User: The target is a peptidase C39-like domain-containing protein from an unclassified Paenibacillus.

Target sequence: MACGPSTGAMIANYYKSKGYNIRGSSYYGSDAKLVNHLYSEMNSGMWGTTLTNFASGLFTHLRHNDSPTIWRGLAYSDSTAHFVEYKDAIYTDRPVTIRYDYFTNNPEDINYHFVVGMAYKAVNGSDYFGIKDPDGGPNNTSTNYYSWSSHSGDFAMHLTIPQY

Starting minibinder sequence: MSRKTKLIIGAVILVILAKLLYDIVNPDDDDEESKKDKKKMEELEEKANEILENPPDISENDIEALIEQTYDFIKHLWKRRQRRLAAR

Computed backbone of the complex, before any changes:
């Protein structure tokens, strides 16, 4: 229900913590209130949030304070060929929205789930991405790594790019 | 015809197409992929039935989410079939 808006809240709070003029959790009074606001901005429903609505709602939110920052987005419905773009985002301190299509790292009965990609690494020539799941709670500091080649065909991603 | 009606028709047709492909792939196997595919197909059919039974209760945004989820499942089933054909 709220995994898209919760992922959006993580991204909004991240950019606020980096000094961007963003309405974060403290503006609305709590993490839950920020998530509820994003739920409305993303037109979320009981069957989830589409990637298009996620992106539209997130940019509506990021632009609230009439900031000079220009926000751009790039979306890939199949992430397989785009590890370079993922790595570039992480290397430049830009968290990546990942939306699982069918599953891969969700519980068996939960598909269509949003997480935040925040890390990458290479082990013996194999590429891995690291995620934080908004369902892990507000203090979740764990990063779980997964093989890019095994999983990237199962998720879409949205790159949120601040410019200027 | 209203936009919501077009979305309902599109979603139901897409779920029917997913079912046809699912039956061709035929997950008679008891492996984890086949169990997950069965549960997902049942979920999509249940959502399509909810739309048909109570259209005012289901928002356009939720119908669009069902369409996106069904399309993703069709892609998955197609990839599964290609893997099985390559393995024979």
């Amino acid at each position: 229900m709220a995994c898209g808006p919760s992922t959006g809240a993580m991204i909004a709070n991240y950019y606020k913590s980096k000094g961007y003029n963003i309405r974060g959790s403290s503006y609305y009074g709590s993490d839950a209130k920020l998530v509820n606001h994003l739920y409305s901005e993303m037109n979320s429903g009981m069957w989830g949030t589409t990637l298009t609505n996620f992106a539209s709602g997130l940019f509506t939110h990021l632009r609230h304070n009439d900031s000079p920052t220009i926000w751009r987005g790039l979306a890939y419905s199949d992430s397989t060929a785009h590890f370079v773009e993922y790595k570039d985002a992480i290397y430049t301190d830009r968290p990546v929205t990942i939306r699982y299509d069918y599953f891969t790292n969700n519980p068996e009965d939960i598909n269509y789930h949003f997480v935040v990609g925040m890390a990458y690494k290479a082990v013996n020539g194999s590429d891995y991405f690291g995620i934080k799941d908004p369902d892990g709670g507000p203090n979740n500091t764990s990063t779980n790594y997964y093989s890019w080649s095994s999983h990237s065909g199962d998720f879409a991603m949205h790159l949120t790019i601040p410019q200027y | 015809m209203s936009r919501k009606t077009k979305l309902i028709i599109g979603a139901v047709i897409l779920v029917i197409l997913a079912k046809l492909l699912y039956d061709i792939v035929n997950p008679d196997d008891d492996d984890e992929e086949s169990k997950k595919d069965k549960k997902k197909m049942e979920e999509l059919e249940e959502k399509a039935n909810e739309i048909l039974e109570n259209p005012p209760d289901i928002s356009e945004n939720d119908i669009e989410a069902l369409i996106e989820q069904t399309y993703d499942f069709i892609k998955h089933l197609w990839k599964r079939r290609q893997r099985r054909l390559a393995a024979r």

Reply: Every structure and every effect on binding here is a computational prediction, with nothing measured.

User: Binder Asp72 forms a salt bridge with target Arg99 but lies against the like-charged Asp101. Does D72L bind more tightly or more loosely?

Reply: More tightly, by prediction, so it becomes the current lead. Leu72 packs against target Asp101 and Tyr112. Removing repulsion and covering an aromatic ring probably outweigh the lost salt bridges, to Arg99 and from binder Lys75 to Asp101.

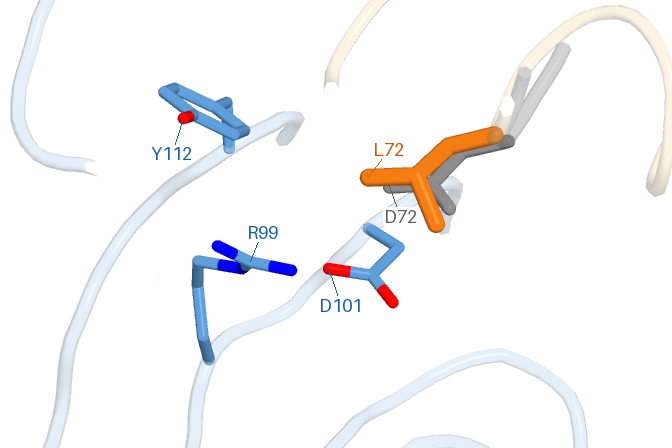
D72L beside target Arg99, Asp101 and Tyr112, with the old side chain gray, the new one orange and target residues blue. Dashes in these pictures mark polar contacts in a single prediction; a bond that most other predictions lack is treated as absent in the text.

User: Binder Glu33 grazes target Thr104, while Lys47 and Ala65 rest on target Trp47 and Glu50 brushes it. Do E33K, K47I, E50D and A65R together compromise binding?

Reply: Yes, severely in the prediction, which yields no reliable complex. Arginine may crowd Trp47, but its effect isn't isolated.

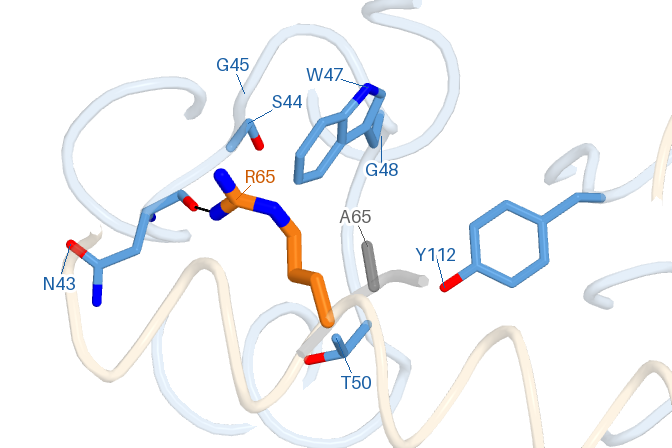
A65R near target Trp47, Gly48 and Thr50.

User: Imagine only E50A, trimming that glutamate at the edge of target Trp47. How would affinity compare?

Reply: Predicted affinity is roughly unchanged, so the lead stays. Ala50 makes no lasting contact, suggesting the glutamate contributes little.

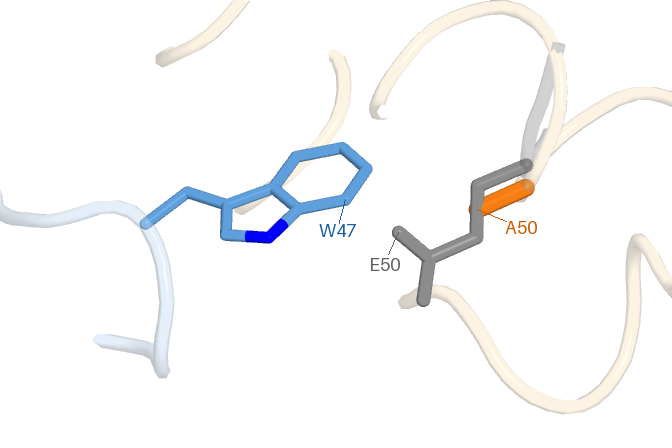
E50A beside target Trp47.

User: Binder Leu72 touches target Asp101 and Tyr112. Could L72M weaken the interaction?

Reply: Yes, it likely does. Met72 keeps Asp101 but loses Tyr112, so leucine's branched shape seems to matter beyond being nonpolar.

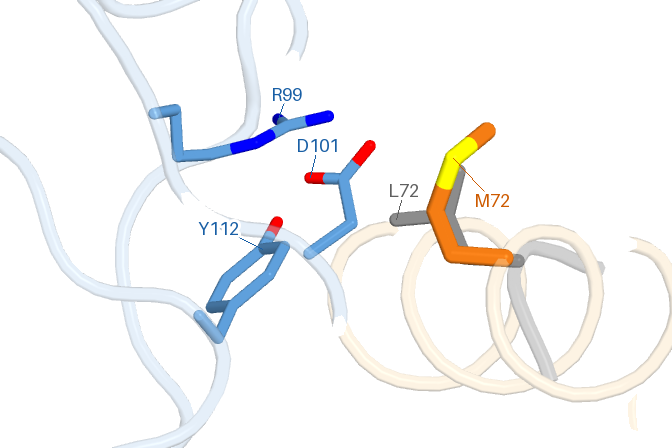
L72M among target Arg99, Asp101 and Tyr112.

User: Binder Lys47 and Ile51 lean on target Trp47, and Lys75 skims Ser77, Asp78 and Gly153. Glu68 touches target Thr50, pairs with Arg99, and hydrogen-bonds to Tyr112 and the Leu51 backbone. How does K47Q, I51A, E68Q and K75F fare?

Reply: Far worse computationally, with no dependable placement. Neutralizing Glu68 is a plausible cause, though all four mutations are suspects.

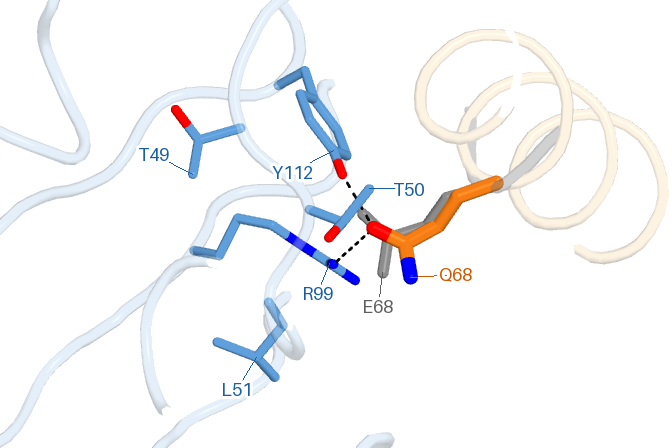
E68Q near target Thr50, Leu51, Arg99 and Tyr112.

User: Now E68Q joins D62G, Q69N and H76Q. Binder Asp62 hydrogen-bonds to the target's Met46 and Trp47 backbone, Gln69 to that of Trp47, and His76 touches Tyr102. Is this variant a weaker or stronger partner?

Reply: Much weaker, the predictions suggest, again without a settled pose. The recurrence of E68Q adds suspicion without proving it responsible.

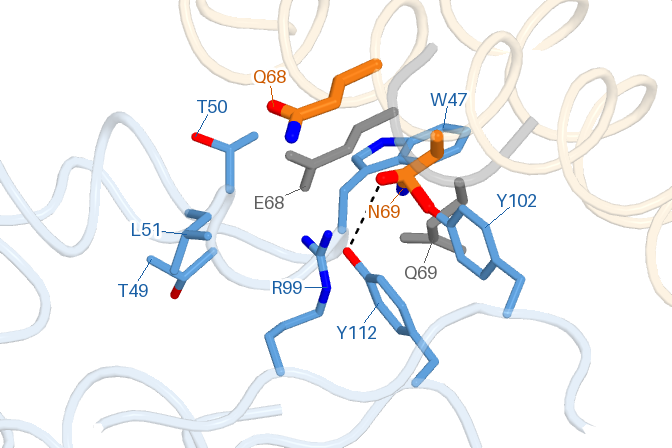
E68Q and Q69N near target Trp47, Arg99 and Tyr112.

User: Binder Ala65 sits against target Trp47. Is A65I tighter or looser than the current lead?

Reply: Looser, as modelled. Ile65 additionally reaches target Gly48, Thr49, Thr50 and Tyr112, but binder Glu68 loses its Thr50 contact and Leu51 bond, and Gln69 its Trp47 bond. The extra bulk apparently displaces its neighbors.

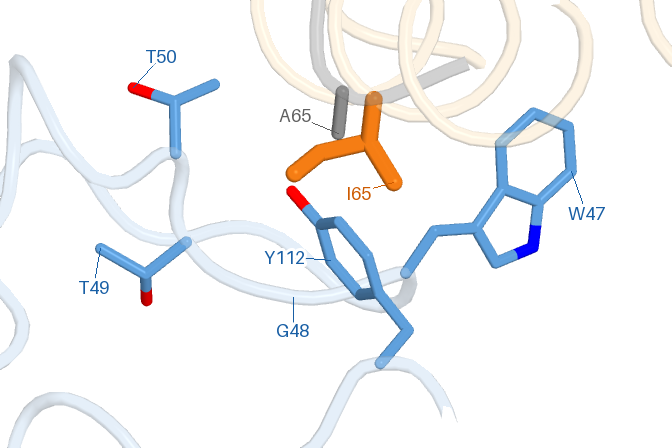
A65I among target Trp47, Gly48, Thr49, Thr50 and Tyr112.

User: Besides bonding to the target's Trp47 backbone, binder Gln69 touches Tyr112. Does Q69M compromise binding?

Reply: No, it is predicted to match the lead, which stays. Met69 nestles against target Trp47, Tyr102 and Tyr112, and binder Lys75 regains its salt bridge with Asp101. These gains may offset the lost hydrogen bond.

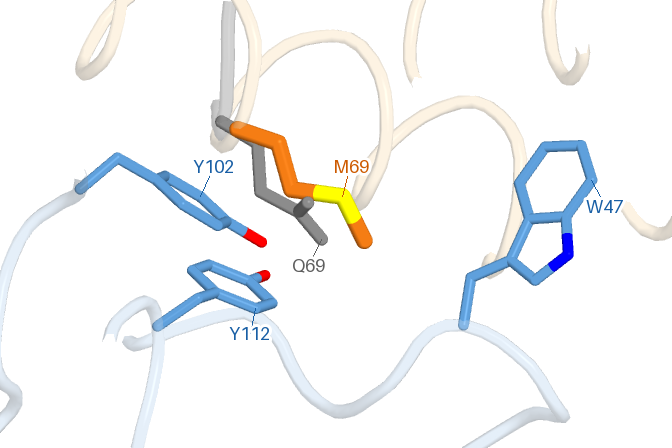
Q69M among target Trp47, Tyr102 and Tyr112.

User: Binder Glu33 and Lys36 brush target Thr104, with Lys36 also near Tyr102. Leu66 rests on target Trp47, and Leu72 on Asp101 and Tyr112. How would affinity compare with E33P, K36M, L66I and L72A?

Reply: Predicted affinity is far lower. Pro33 grazes target Tyr102, Met36 bonds to it through the backbone and touches Thr104, and Ile66 keeps Trp47. Ala72 loses Tyr112, which may contribute, but the blame can't be assigned.

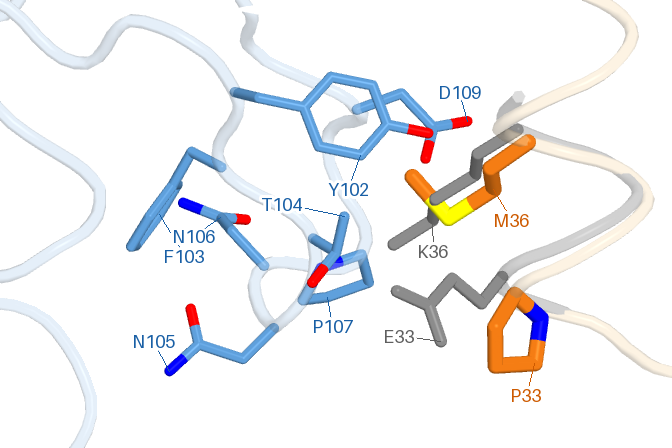
K36M and E33P near target Tyr102 and Thr104.

User: Binder Lys47, Glu50 and Ile51 border target Trp47, while Tyr71 has no regular contact. Could K47M, E50A, I51V and Y71E weaken the interaction?

Reply: Unlikely; they should strengthen it, and all four join D72L in the current lead. Met47, Ala50 and Val51 all pack against target Trp47, Glu71 stays out of contact, and binder Asn61 gains a hydrogen bond to target Asn53. A less polar surround may suit the tryptophan, though no single mutation earns the credit.

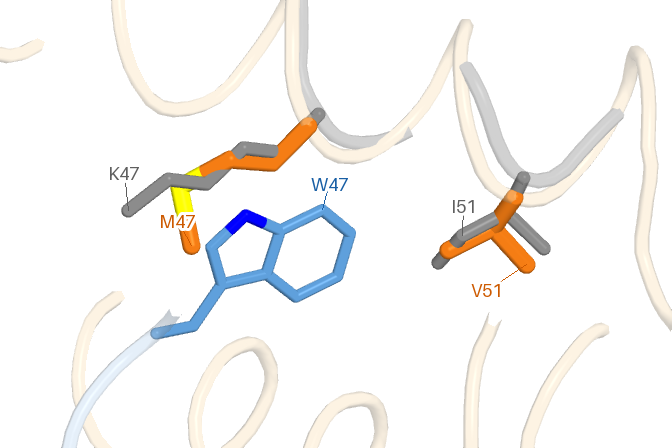
K47M and I51V around target Trp47.

User: Binder Lys36 bonds through its backbone to target Tyr102, Ile58 touches Trp47, and Leu72 covers Tyr112. Lys79 pairs with target Asp154 and bonds to the Gly153 backbone. How does K36V, I58V, L72K and K79H fare?

Reply: Worse, by prediction. Val36 adds packing on target Tyr102 and Asp109, and Val58 on Met46. Lys72 bonds to target Ser77 and Asp101 but leaves Tyr112, while His79 loses both partners. Those losses may outweigh the gains.

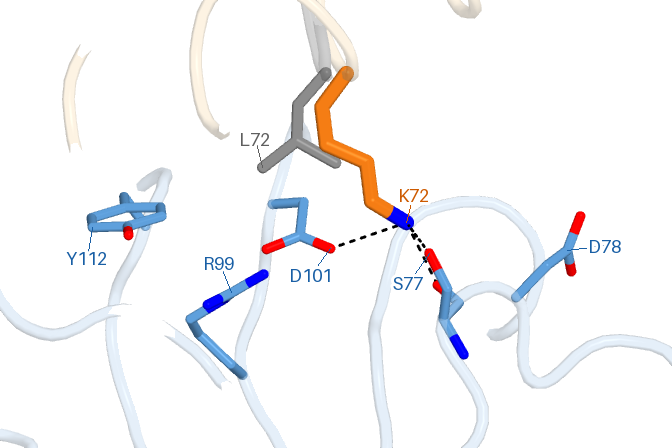
L72K near target Ser77, Asp101 and Tyr112.

User: Binder Asp62 lies on target Gly45 and Trp47, bonding to the Met46 and Trp47 backbone. Is D62A a weaker or stronger partner?

Reply: Neither, computationally, so Asp62 stays. Ala62 keeps only the Trp47 packing. Binder Asn61 shifts its hydrogen bond to the target's Asn43 backbone, and Glu64 takes over Asn53, perhaps compensating.

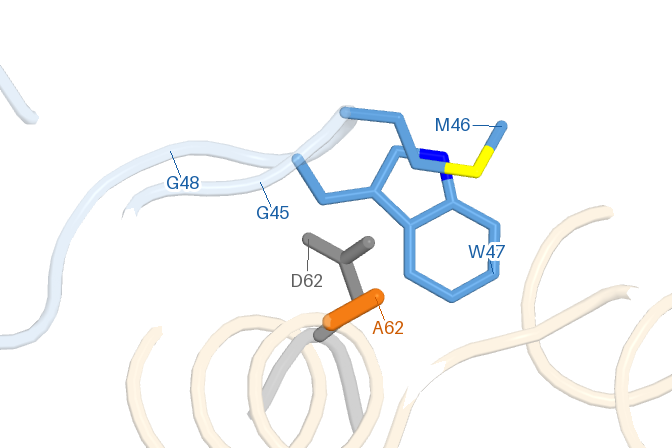
D62A beside target Gly45, Met46 and Trp47.

User: Binder Lys36 bonds to target Tyr102, Lys39 has no stable partner, Val51 touches Trp47, and Leu72 meets Asp101 and Tyr112. Do K36S, K39R, V51F and L72K make binding tighter or looser?

Reply: Much looser in the prediction, with no trustworthy arrangement. Phe51 could crowd Trp47 and Lys72 may fit poorly, but neither is isolated.

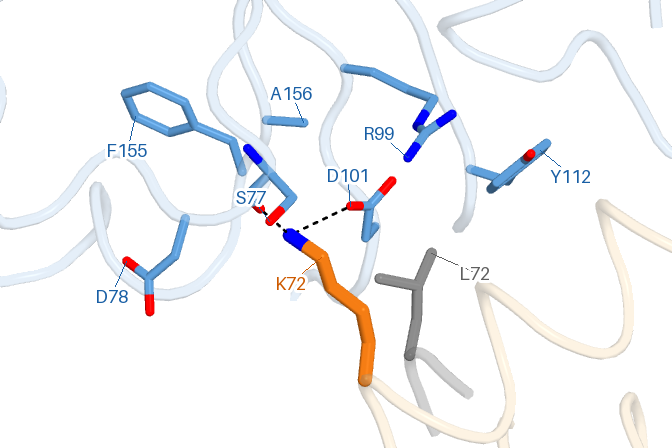
L72K near target Ser77, Arg99, Asp101 and Tyr112.

User: Does L72R alone, replacing the leucine against target Asp101 and Tyr112, compromise binding?

Reply: Yes, as computed. Arg72 forms a salt bridge with target Asp101 and bonds to the Ser77 backbone, but approaches the positive Arg99 and loses Tyr112. With opposite target charges nearby, either charge here probably meets some repulsion.

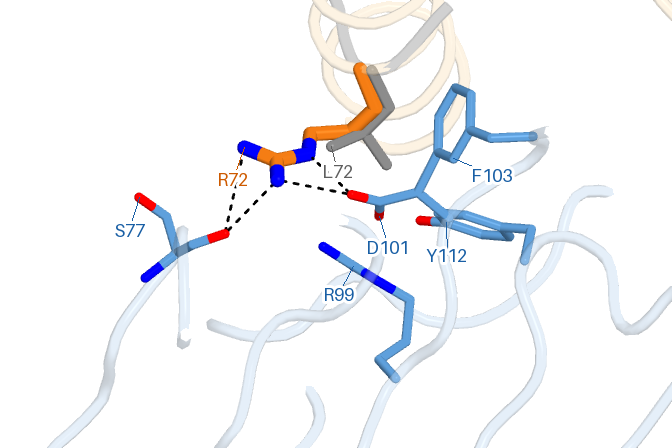
L72R among target Ser77, Arg99, Asp101 and Tyr112.

User: Binder Met47 and Leu66 flank target Trp47, Asn61 engages Asn43 and Asn53, and Lys79 holds Gly153 and Asp154. How would affinity compare with M47Y, N61T, L66M and K79T?

Reply: Lower affinity is expected. Tyr47 and Met66 still touch target Trp47, but Thr61 trades the Asn53 bond for one to the Asn43 backbone, and Thr79 disengages. The missing salt bridge is one possible cause.

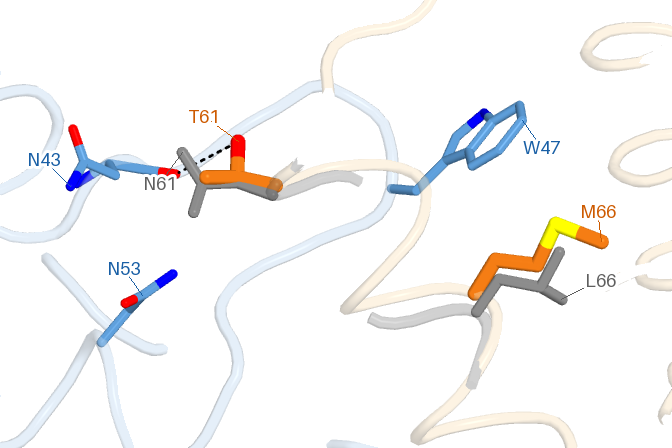
N61T and L66M near target Asn43, Trp47 and Asn53.

User: Binder Glu68 links target Thr50, Leu51, Arg99 and Tyr112. Could E68Y weaken the interaction?

Reply: Yes, it likely weakens it greatly, and no credible pose remains. A bulky, neutral ring presumably can't replace the carboxylate's salt bridge and hydrogen bonds.

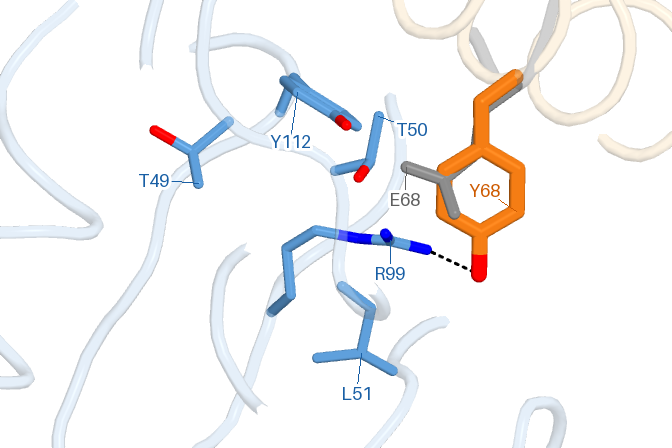
E68Y near target Thr50, Leu51, Arg99 and Tyr112.

User: Binder Met47 and Ala50 lie on target Trp47, while Pro55 and Glu71 make no consistent contact. How does M47K, A50D, P55N and E71Y fare?

Reply: Worse, according to the prediction. Lys47 still touches target Trp47, Asp50 only grazes it, Asn55 and Tyr71 stay clear, and binder His76 gains target Phe103. Charges may suit the tryptophan poorly, though the contacts explain little.

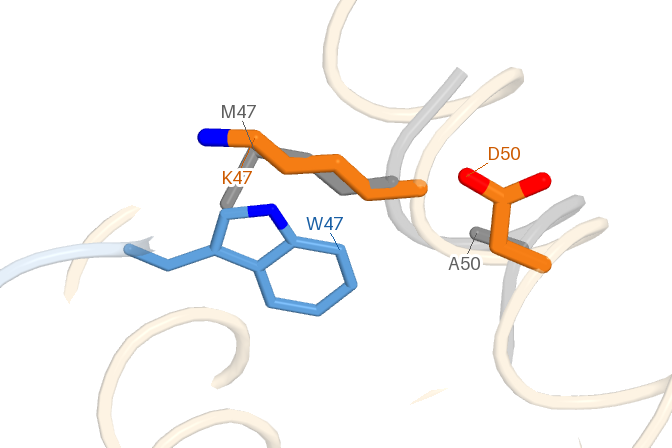
M47K and A50D beside target Trp47.

User: Which design is best overall, and what does this target want?

Reply: The lead carrying K47M, E50A, I51V, Y71E and D72L, predicted to bind far better than the start, with a confidently modelled interface.

Final sequence: MSRKTKLIIGAVILVILAKLLYDIVNPDDDDEESKKDKKKMEELEEMANAVLENPPDISENDIEALIEQTELFIKHLWKRRQRRLAAR

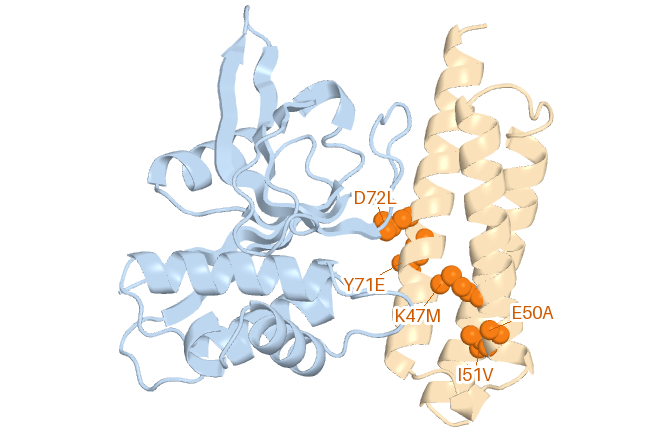
The final complex, with the target pale blue, the binder pale orange and side chains differing from the start as orange spheres.

The predictions favor surrounding target Trp47 with nonpolar side chains: binder Met47, Ala50, Val51, Ile58, Leu66 and a small Ala65. They also favor Glu68 for target Arg99 and Tyr112, and branched, uncharged Leu72 against Asp101 and Tyr112. Binder Lys36, Asp37, Lys40 and His76 hold target Tyr102, and Lys75 and Lys79 pair with Asp78 and Asp154, though none is varied alone. Position 62 tolerates alanine, and 69 methionine. The predictions argue against bulk at 65, replacing Glu68, and charge or methionine at 72.